Nanobody substitutions against a transposase

The target is a transposase with this sequence: MGYDLDSGAHSTYSLHYHLILTTKYRRGVLTEERTQFIHEVISGFTDNYGVELTNLDGEDDHVHILFRAKPTTDLVKFINTVKGATARRIRNEYADELKTELWGDSFWNDSYCLISTGQVSLDVLKQYVEDQRE

The starting nanobody, numbered sequentially rather than by an antibody scheme: QLQLVESGGGLVQAGGSLRLSCTASGSTFVMGWFRQGPGKEREFVAYIFGRGRTTYYADSVKGRFTISRDNAKNTLYLQMNSLKSEDTAVYYCAAFYFEDIEWYEVWGKGTRVTVSS

A model of the two together, with the target as the first chain:
């Protein structure tokens, strides 16, 4: 099995994903500044997961996160880190501005949409993983 | 429940053009086109989001296909130019939307495109 050396050429197909997160209750709390801040937060840890962030865009109540990943990337763990880290960092950075809008609720909706692109099939992965711990 | 209806498929000569349409019964976050050729798995072609501002294409169709949408009509288009025999497939419209607290995906029934040489 040591032959398949086309990992660079043939199986260099990075897996391409489109992740969509919506704010809890679709609150319109995302601005261009906050969306850019989210971009910066995510960019700080993508290498730890074998992920390359290729685009991030959004509206006032959701973000579209386009990235490529390796076949070995733990997507569930990456997505949970994205949700957790961005939620913590945005609450800390914009605490004064958001304190009345986020009153103890989570920042993101628990479910998310993950679309696999650039491969032979489409998969939608909806995860409600936060409740698995309790 | 959101419904998708494709139209515009047909027979076309290589090098020719064809425009597919897909009408959605309601608003969506993401819409796209996928295709399944004879004896092949379904593959991504293109999708569009950000109210039509952001598009993404499979490498095999870049520069030849253009995806667009008319949000007022909830209609998705795929303009296919410089068609090749390998573009022969059933083309499916797909949409992803959030309703209540859940995400949903919906697919059209498909429209057949045959490219003759």
């Amino acid at each position: 099995m040591g032959y398949d050396l086309d990992s660079g050429a043939h199986s260099t197909y990075s897996l391409h994903y489109h992740l969509i997160l919506t704010t809890k209750y679709r609150r319109g709390v995302l601005t261009e500044e906050r969306t850019q801040f989210i971009h910066e937060v995510i960019s700080g840890f993508t290498d730890n997961y074998g992920v390359e962030l290729t685009n991030l865009d959004g509206e006032d109540d959701h973000v579209h996160i386009l990235f490529r990943a390796k076949p070995t990337t733990d997507l569930v763990k990456f997505i949970n880190t994205v949700k957790g880290a961005t939620a913590r960092r945005i609450r800390n950075e914009y605490a004064d501005e958001l304190k009345t809008e986020l009153w103890g609720d989570s920042f993101w909706n628990d479910s998310y949409c993950l679309i696999s692109t650039g491969q032979v099939s489409l998969d939608v992965l909806k995860q409600y993983v936060e409740d698995q711990r309790e | 429940q959101l419904q998708l209806v494709e139209s515009g498929g047909g027979l076309v000569q290589a090098g020719g053009s064809l425009r597919l349409s897909c009408t959605a019964s309601g608003s969506t976050f993401v819409m796209g086109w996928f295709r399944q050729g004879p004896g092949k798995e379904r593959e991504f072609v293109a999708y569009i989001f950000g109210r039509g501002r952001t598009t993404y294409y499979a490498d095999s169709v870049k520069g030849r296909f253009t995806i667009s949408r008319d949000n007022a009509k909830n209609t998705l288009y795929l303009q296919m130019n410089s068609l090749k025999s390998e573009d022969t497939a059933v083309y499916y419209c797909a949409a992803f939307y959030f309703e209540d607290i859940e995400w949903y995906e919906v697919w059209g029934k498909g429209t057949r495109v045959t490219v003759s040489s």

All structures here are computed, so read every effect on binding as a prediction, not a measurement.

Q: Assume the binder's phenylalanine 49 is changed to serine. Is binding predicted to drop?

A: Yes, it is predicted to drop sharply. Phe49 rests against target His18, His64 and Leu66, whereas the serine candidate has no reliable bound model. A small, polar side chain probably cannot cover the surface that the ring does. The starting design remains the incumbent, meaning the best design so far, on which each candidate is built.

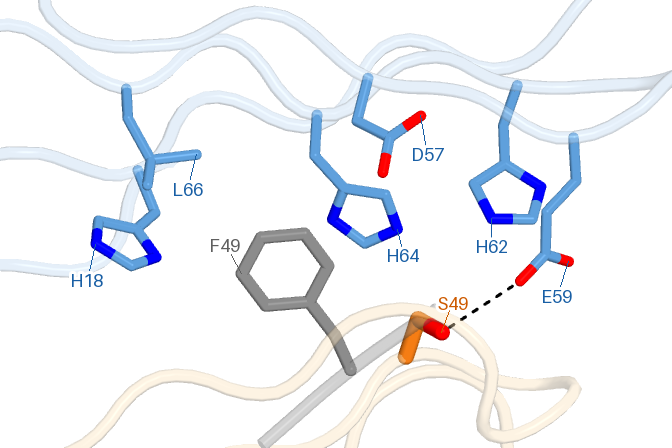
Phenylalanine 49 to serine, with the old side chain gray, the new one orange and target residues, including His18, His64 and Leu66, blue. Here and below, any dashes link polar atoms that lie close in one sampled model; the description keeps to bonds found in a majority of the models.

Q: What happens to binding if we go with phenylalanine 49 to histidine?

A: Predicted binding gets much weaker. Histidine keeps a ring, yet the candidate cannot be placed on the target with confidence. This suggests that the patch around target Leu66 needs phenylalanine's size or hydrophobicity as well as its flatness. The incumbent stays.

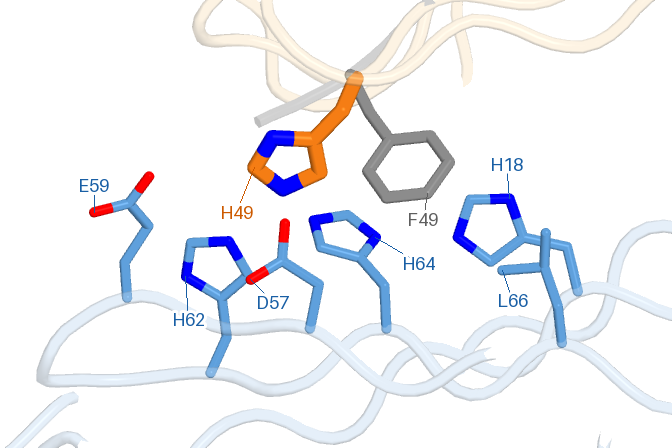
Phenylalanine 49 to histidine, overlaid on the incumbent's pose beside target His18, His64 and Leu66.

Q: True or false: compared with the incumbent, valine 30 to isoleucine plus phenylalanine 49 to tyrosine changes binding very little.

A: False; modelled binding deteriorates greatly. Both original residues touch target His18, and no dependable pose emerges once they are enlarged. Crowding is plausible, as is the cost of burying tyrosine's hydroxyl, but the pairing hides which substitution matters. Neither is kept.

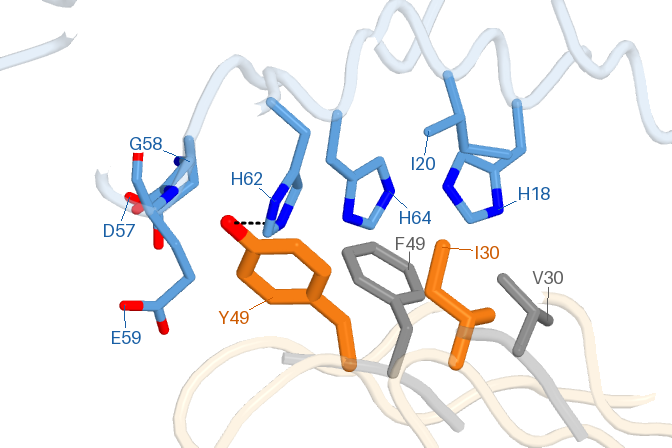
Valine 30 to isoleucine and phenylalanine 49 to tyrosine, near target His18, Ile20 and His64.

Q: Assume arginine 53 to lysine is introduced. Is binding predicted to drop?

A: No, it is predicted to stay about level. Binder Arg53 forms salt bridges with target Asp57 and Glu59, and lysine keeps the one to Asp57. A positive charge beside this acidic stretch seems to serve in either form. With no clear gain, Arg53 stays.

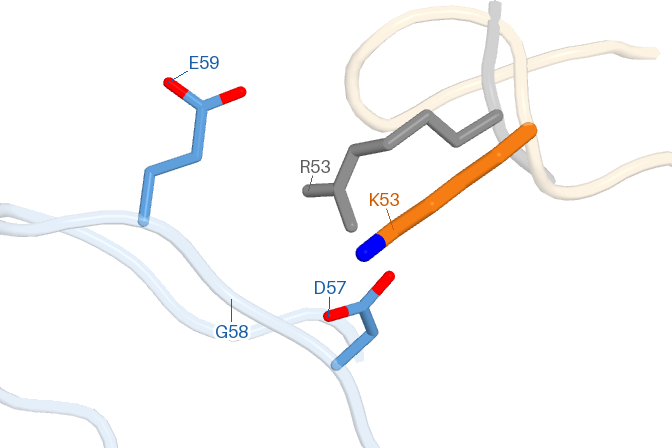
Arginine 53 to lysine, with target Asp57, Gly58 and Glu59.

Q: What happens if we combine phenylalanine 96 to isoleucine with tryptophan 103 to proline?

A: Computed binding weakens severely. In the incumbent, Phe96 meets target Ile115, Leu122 and Val124, while Trp103 spreads across target Ile20, Thr22, Ser111, Tyr112 and Cys113. The candidate gives up both aromatic side chains and has no trustworthy pose, so the blame cannot be divided. It is set aside.

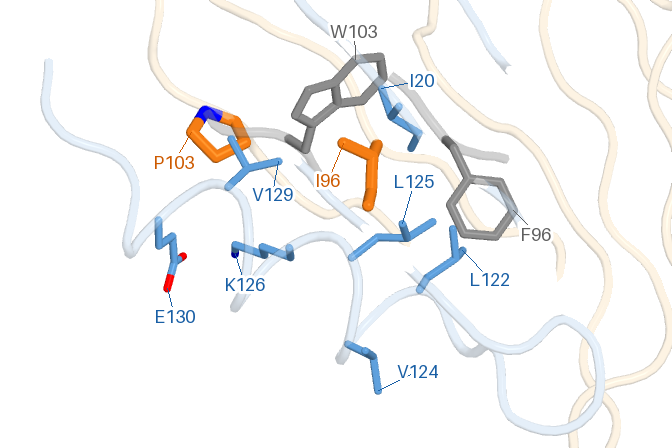
Phenylalanine 96 to isoleucine and tryptophan 103 to proline, near target Ile20, Leu122 and Val124.

Q: True or false: threonine 54 to serine with tryptophan 103 to threonine makes little difference to binding.

A: False; predicted binding deteriorates, and the candidate's placement is uncertain. Serine could in principle preserve the hydrogen bond from binder Thr54 to target Asp57, whereas threonine can hardly span the surface under Trp103. Chemistry points to position 103, though this pair does not isolate it. The incumbent holds.

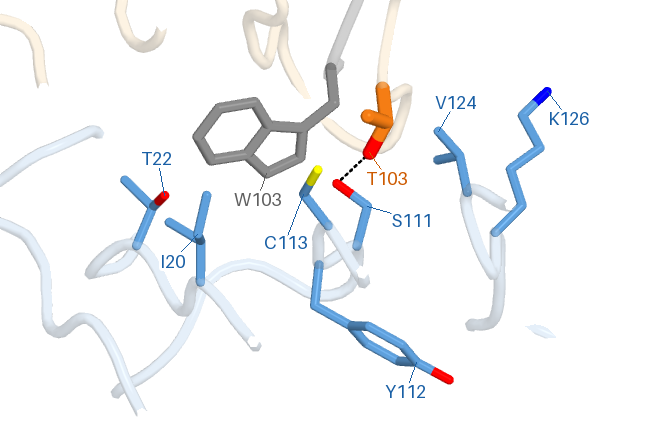
Tryptophan 103 to threonine, with target Ile20, Thr22, Tyr112 and Cys113.

Q: Assume we introduce phenylalanine 96 to isoleucine and tryptophan 103 to serine. Is binding expected to fall?

A: Yes, it is expected to fall. The rings that lie against target Ile115 and Tyr112, respectively, are gone, and no convincing complex forms in the model. Lost hydrophobic coverage is a likely cause, and the pair is not carried forward.

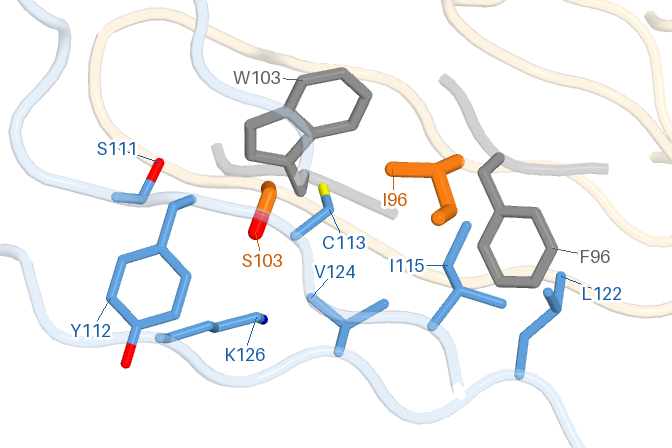
Phenylalanine 96 to isoleucine and tryptophan 103 to serine, beside target Tyr112, Cys113 and Ile115.

Q: What happens to binding with valine 30 to threonine and tryptophan 103 to methionine?

A: It is predicted to get far weaker, with no settled pose. Threonine adds a hydroxyl where binder Val30 touches target His18. Methionine is hydrophobic but lacks the broad, rigid face that Trp103 presents to target Ile20 and Tyr112. Either could contribute, and neither is adopted.

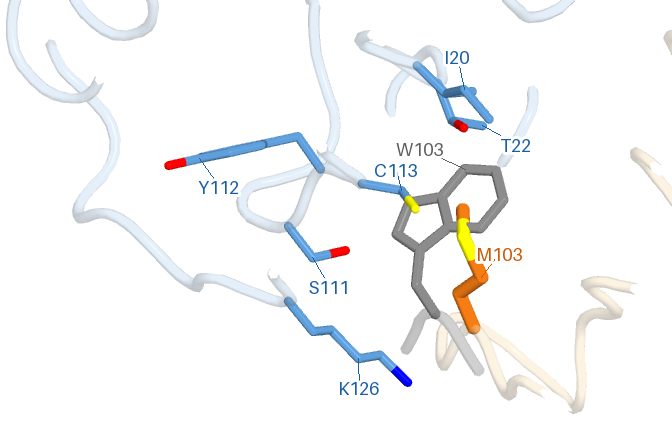
Tryptophan 103 to methionine, near target Ile20, Thr22 and Tyr112.

Q: True or false: valine 30 to asparagine with phenylalanine 49 to tryptophan leaves binding much as it is.

A: False; computed binding deteriorates sharply, and the new contacts cannot be read reliably. The pair brings both polarity and bulk to the binder positions facing target His18. Tryptophan may be too large for the space by target His64 and Leu66, although it is not tested alone. The incumbent is unchanged.

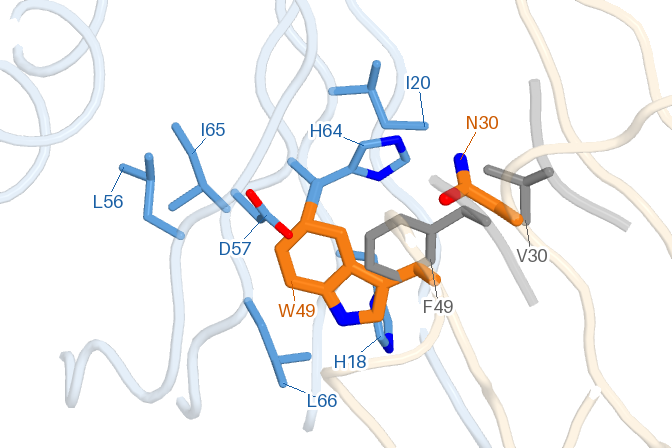
Valine 30 to asparagine and phenylalanine 49 to tryptophan, with target His18, His64 and Leu66.

Q: Assume phenylalanine 96 to leucine is introduced. Is binding predicted to drop?

A: No, the prediction is roughly unchanged. Leucine keeps contact with target Ile115 but not Leu122 or Val124, and binder Arg53 loses its salt bridge to target Glu59. Position 96 apparently manages without a ring, but the tie leaves the incumbent in place.

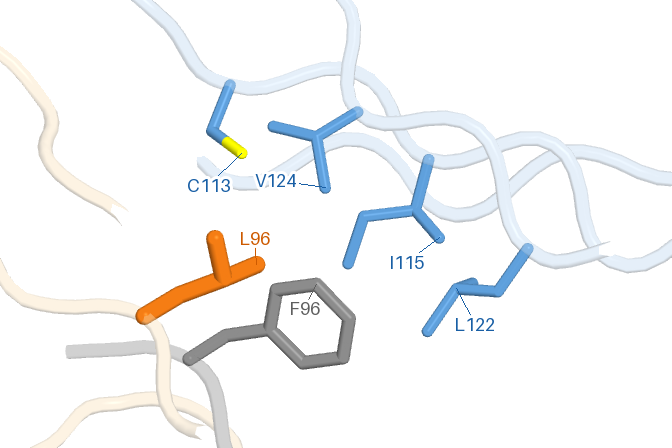
Phenylalanine 96 to leucine, among target Cys113, Ile115, Leu122 and Val124.

Q: What happens if we go with phenylalanine 96 to isoleucine alone?

A: Predicted binding improves. Ile96 retains contact with target Val124 while giving up some of the ring's reach. Elsewhere, binder Arg51 gains a backbone hydrogen bond to target Glu59, and binder Phe98 leaves target Asn109. The compact, beta-branched side chain may let the binder seat better. This candidate becomes the incumbent, and it implicates position 103 in the earlier losses involving Ile96.

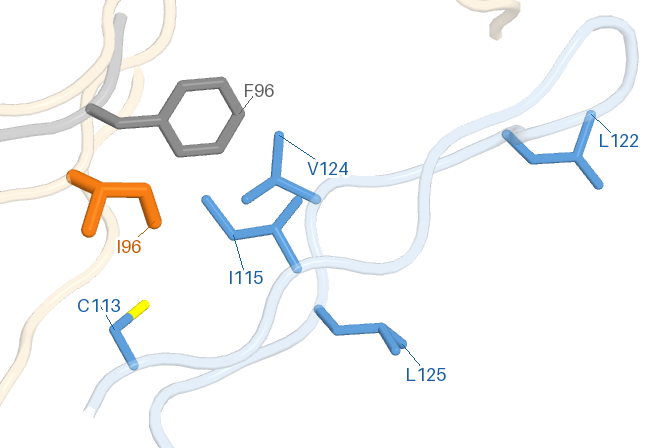
Phenylalanine 96 to isoleucine, beside target Ile115, Leu122 and Val124.

Q: True or false: compared with this incumbent, phenylalanine 49 to tyrosine plus glycine 50 to lysine changes binding very little.

A: False; modelled binding falls steeply. Binder Phe49 sits against target His18 and His64, and Gly50 only grazes target Glu59 and His64. Lysine might seem a natural partner for that glutamate, but the candidate yields no credible pose. There may be too little room for either addition, and both are dropped.

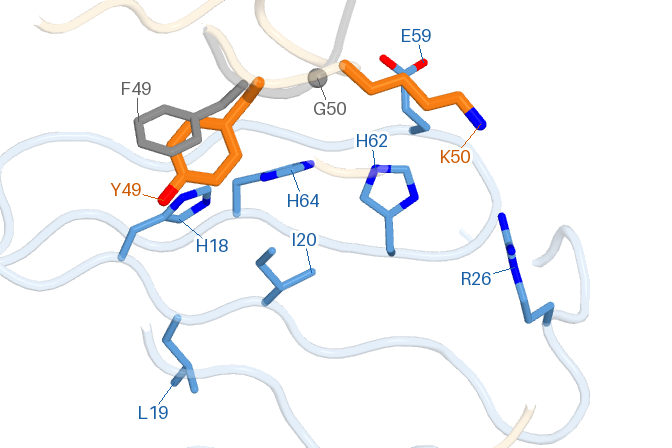
Phenylalanine 49 to tyrosine and glycine 50 to lysine, overlaid on the incumbent's pose near target His18, Glu59 and His64.

Q: Assume arginine 53 to asparagine comes with tryptophan 103 to histidine. Is binding predicted to drop?

A: Yes, the predicted drop is large, and the bound arrangement is unresolved. Asparagine lacks the charge that pairs binder Arg53 with target Asp57. Histidine offers a smaller, more polar ring to target Ile20, Thr22, Tyr112 and Cys113. Both changes could hurt, and the incumbent stands.

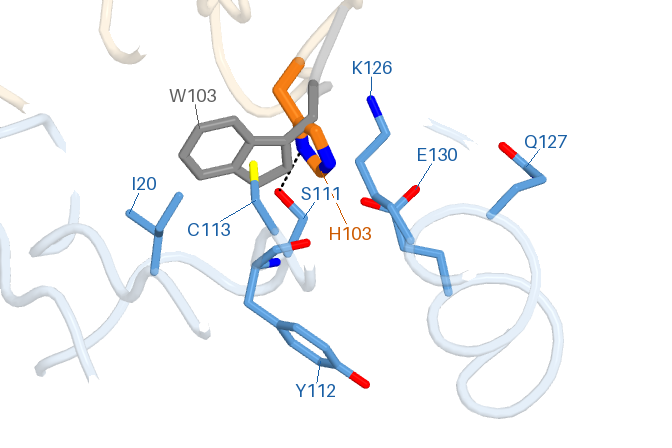
Tryptophan 103 to histidine, with target Ile20, Tyr112 and Cys113.

Q: What happens to binding with glutamate 105 to glutamine?

A: It improves in the prediction. Binder Glu105 merely brushes target Val124 and Lys126, whereas Gln105 settles against target Leu122. A neutral amide is probably easier to accommodate beside this loop's hydrophobic residues, even with a lysine nearby.

Other contacts rearrange too. Binder Tyr47, Ile96 and Phe98 pick up target His18, Cys113 and Asn109, respectively. Binder Val30 leaves target Ile115, Ile96 leaves target Val124, and Arg51 loses its backbone hydrogen bond to target Glu59. Gln105 joins Ile96 in the incumbent.

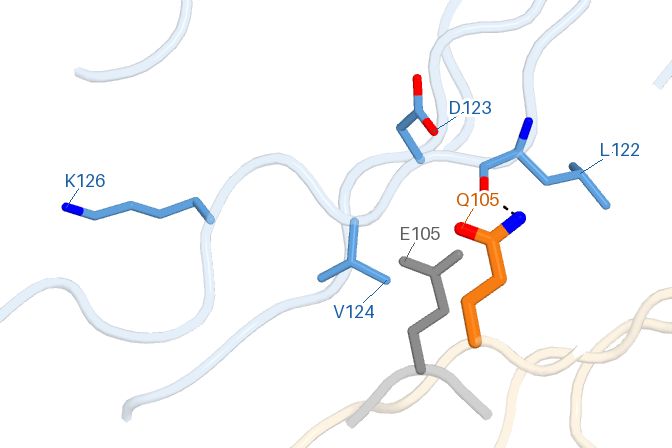
Glutamate 105 to glutamine, near target Leu122, Val124 and Lys126.

Q: True or false: tryptophan 103 to proline, on its own, changes binding very little.

A: False; predicted binding deteriorates greatly. Proline touches target Ser111 and Val124 but loses tryptophan's contacts with target Ile20, Thr22, Tyr112 and Cys113. The binder shifts and, despite some new contacts, its Phe49 comes away from target His18 and Leu66 and its Ile96 from target Ile115. Trp103 seems to help position the whole interface, and it is retained.

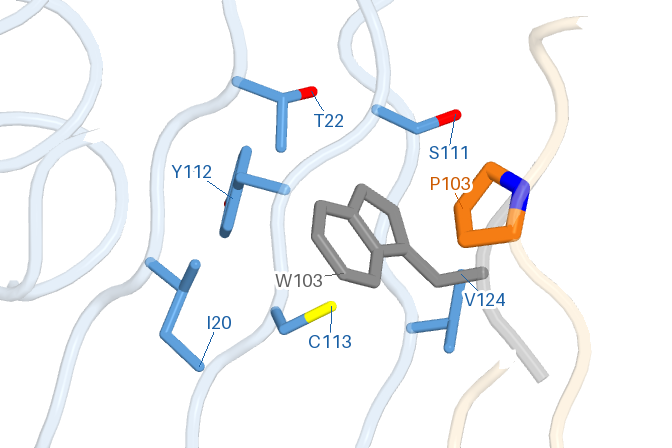
Tryptophan 103 to proline, among target Ile20, Ser111, Tyr112 and Val124.

Q: Assume phenylalanine 29 to isoleucine and phenylalanine 98 to threonine are introduced together. Is binding predicted to drop?

A: No, it is predicted to rise. Ile29 keeps target Ile20 and His62 but releases Thr22 and Arg26. Where Phe98 leans on target Arg26 and Asn109, Thr98 only skims target Thr22 and Arg26. Binder Trp103 also sits less closely against target Ser111.

The gains lie elsewhere: binder Phe49 reaches target Asp57, and binder Arg51 forms hydrogen bonds with target Thr35 and the backbone of Leu30. Trimming bulk may allow a better overall fit, though neither substitution can take the credit alone. Both enter the incumbent.

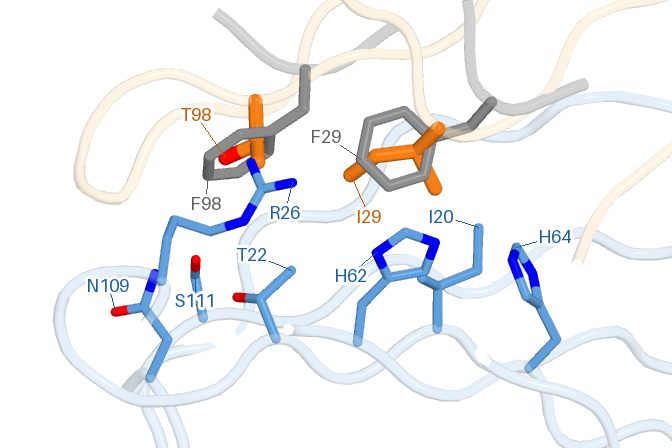
Phenylalanine 29 to isoleucine and phenylalanine 98 to threonine, with target Ile20, Arg26, His62 and Asn109.

Q: What happens if we go with tryptophan 103 to threonine alone?

A: Computed binding gets much weaker. The incumbent's Trp103 covers target Ile20, Thr22, Tyr112 and Cys113 and hydrogen bonds to target Ser111. With threonine, the model finds no secure placement, presumably because so short a side chain leaves that surface bare. Trp103 stays.

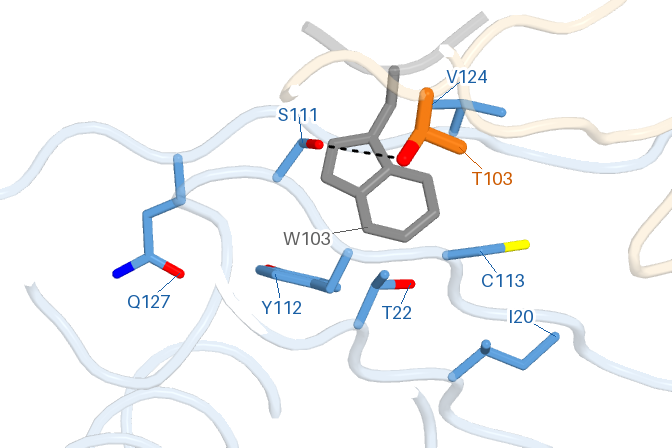
Tryptophan 103 to threonine, beside target Ile20, Thr22, Ser111 and Cys113.

Q: True or false: compared with the incumbent, glycine 50 to tyrosine changes binding very little.

A: False; modelled binding deteriorates severely. Gly50 makes only glancing contact with target Asp57, Gly58, Glu59 and His64. Tyr50 presses against that glutamate, and binder Arg51 and Arg53 gain salt bridges to target Glu59 and Asp57, respectively. However, binder Ile29 loses target His62, Phe49 loses target Asp57, and Arg51 loses its hydrogen bond to target Leu30. The ring may act as a wedge, adding contacts while spoiling the fit. Gly50 is kept.

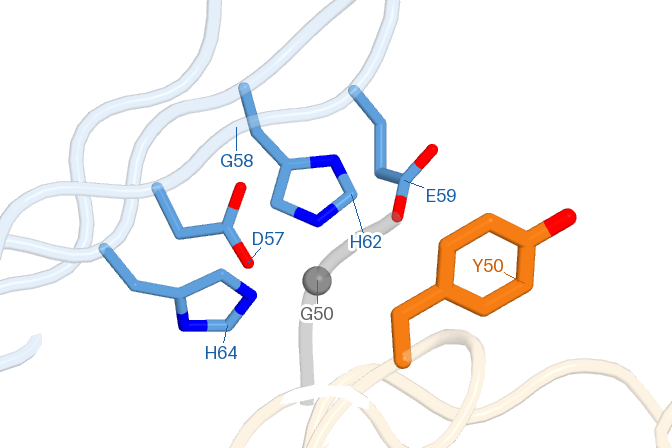
Glycine 50 to tyrosine, near target Asp57, Glu59, His62 and His64.

The best design overall carries phenylalanine 29 to isoleucine, phenylalanine 96 to isoleucine, phenylalanine 98 to threonine and glutamate 105 to glutamine. It is predicted to bind far better than the start, and its interface is modelled with confidence.

Its sequence: QLQLVESGGGLVQAGGSLRLSCTASGSTIVMGWFRQGPGKEREFVAYIFGRGRTTYYADSVKGRFTISRDNAKNTLYLQMNSLKSEDTAVYYCAAIYTEDIEWYQVWGKGTRVTVSS

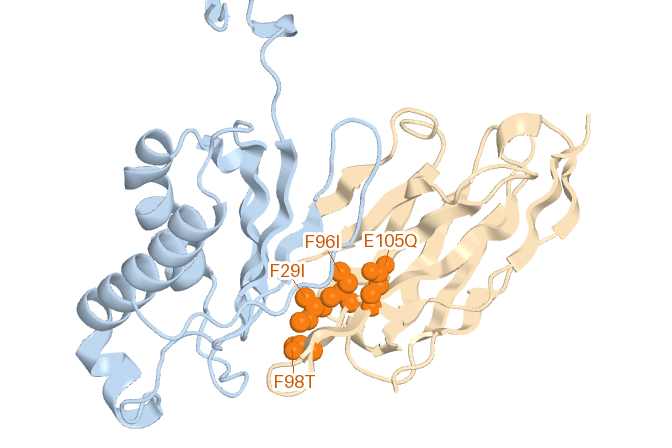
The whole final complex, with the target pale blue, the binder pale orange and the side chains that differ from the start as orange spheres.

Against this target, the predictions favor a binder anchored by aromatic side chains at positions 49 and 103. Phenylalanine at 49 suits the target's strand residues His18, Asp57, His64 and Leu66. Tryptophan at 103 supplies a broad face for target Ile20, Thr22, Tyr112 and Cys113, along with a hydrogen bond to Ser111. Every candidate that replaces either anchor is predicted to bind worse.

Around the anchors, the predictions favor less bulk and, at 105, no charge: isoleucine at 96 against target Cys113 and Ile115, isoleucine at 29 against target Ile20 and His62 in combination with threonine at 98, and glutamine at 105. Binder Phe44 and Tyr47 cover target Leu122, with Tyr47 also hydrogen bonding to target His18. Along the target's acidic stretch, binder Arg51 makes hydrogen bonds and a salt bridge to Asp60, while binder Gly52 and Thr54 hydrogen bond to Asp57. None of these supporting residues is tested alone, whereas position 53 accepts arginine or lysine about equally.

The predictions argue against shrinking the anchors, putting bulk in place of binder Gly50, or judging a substitution only by the contacts it adds at its own position.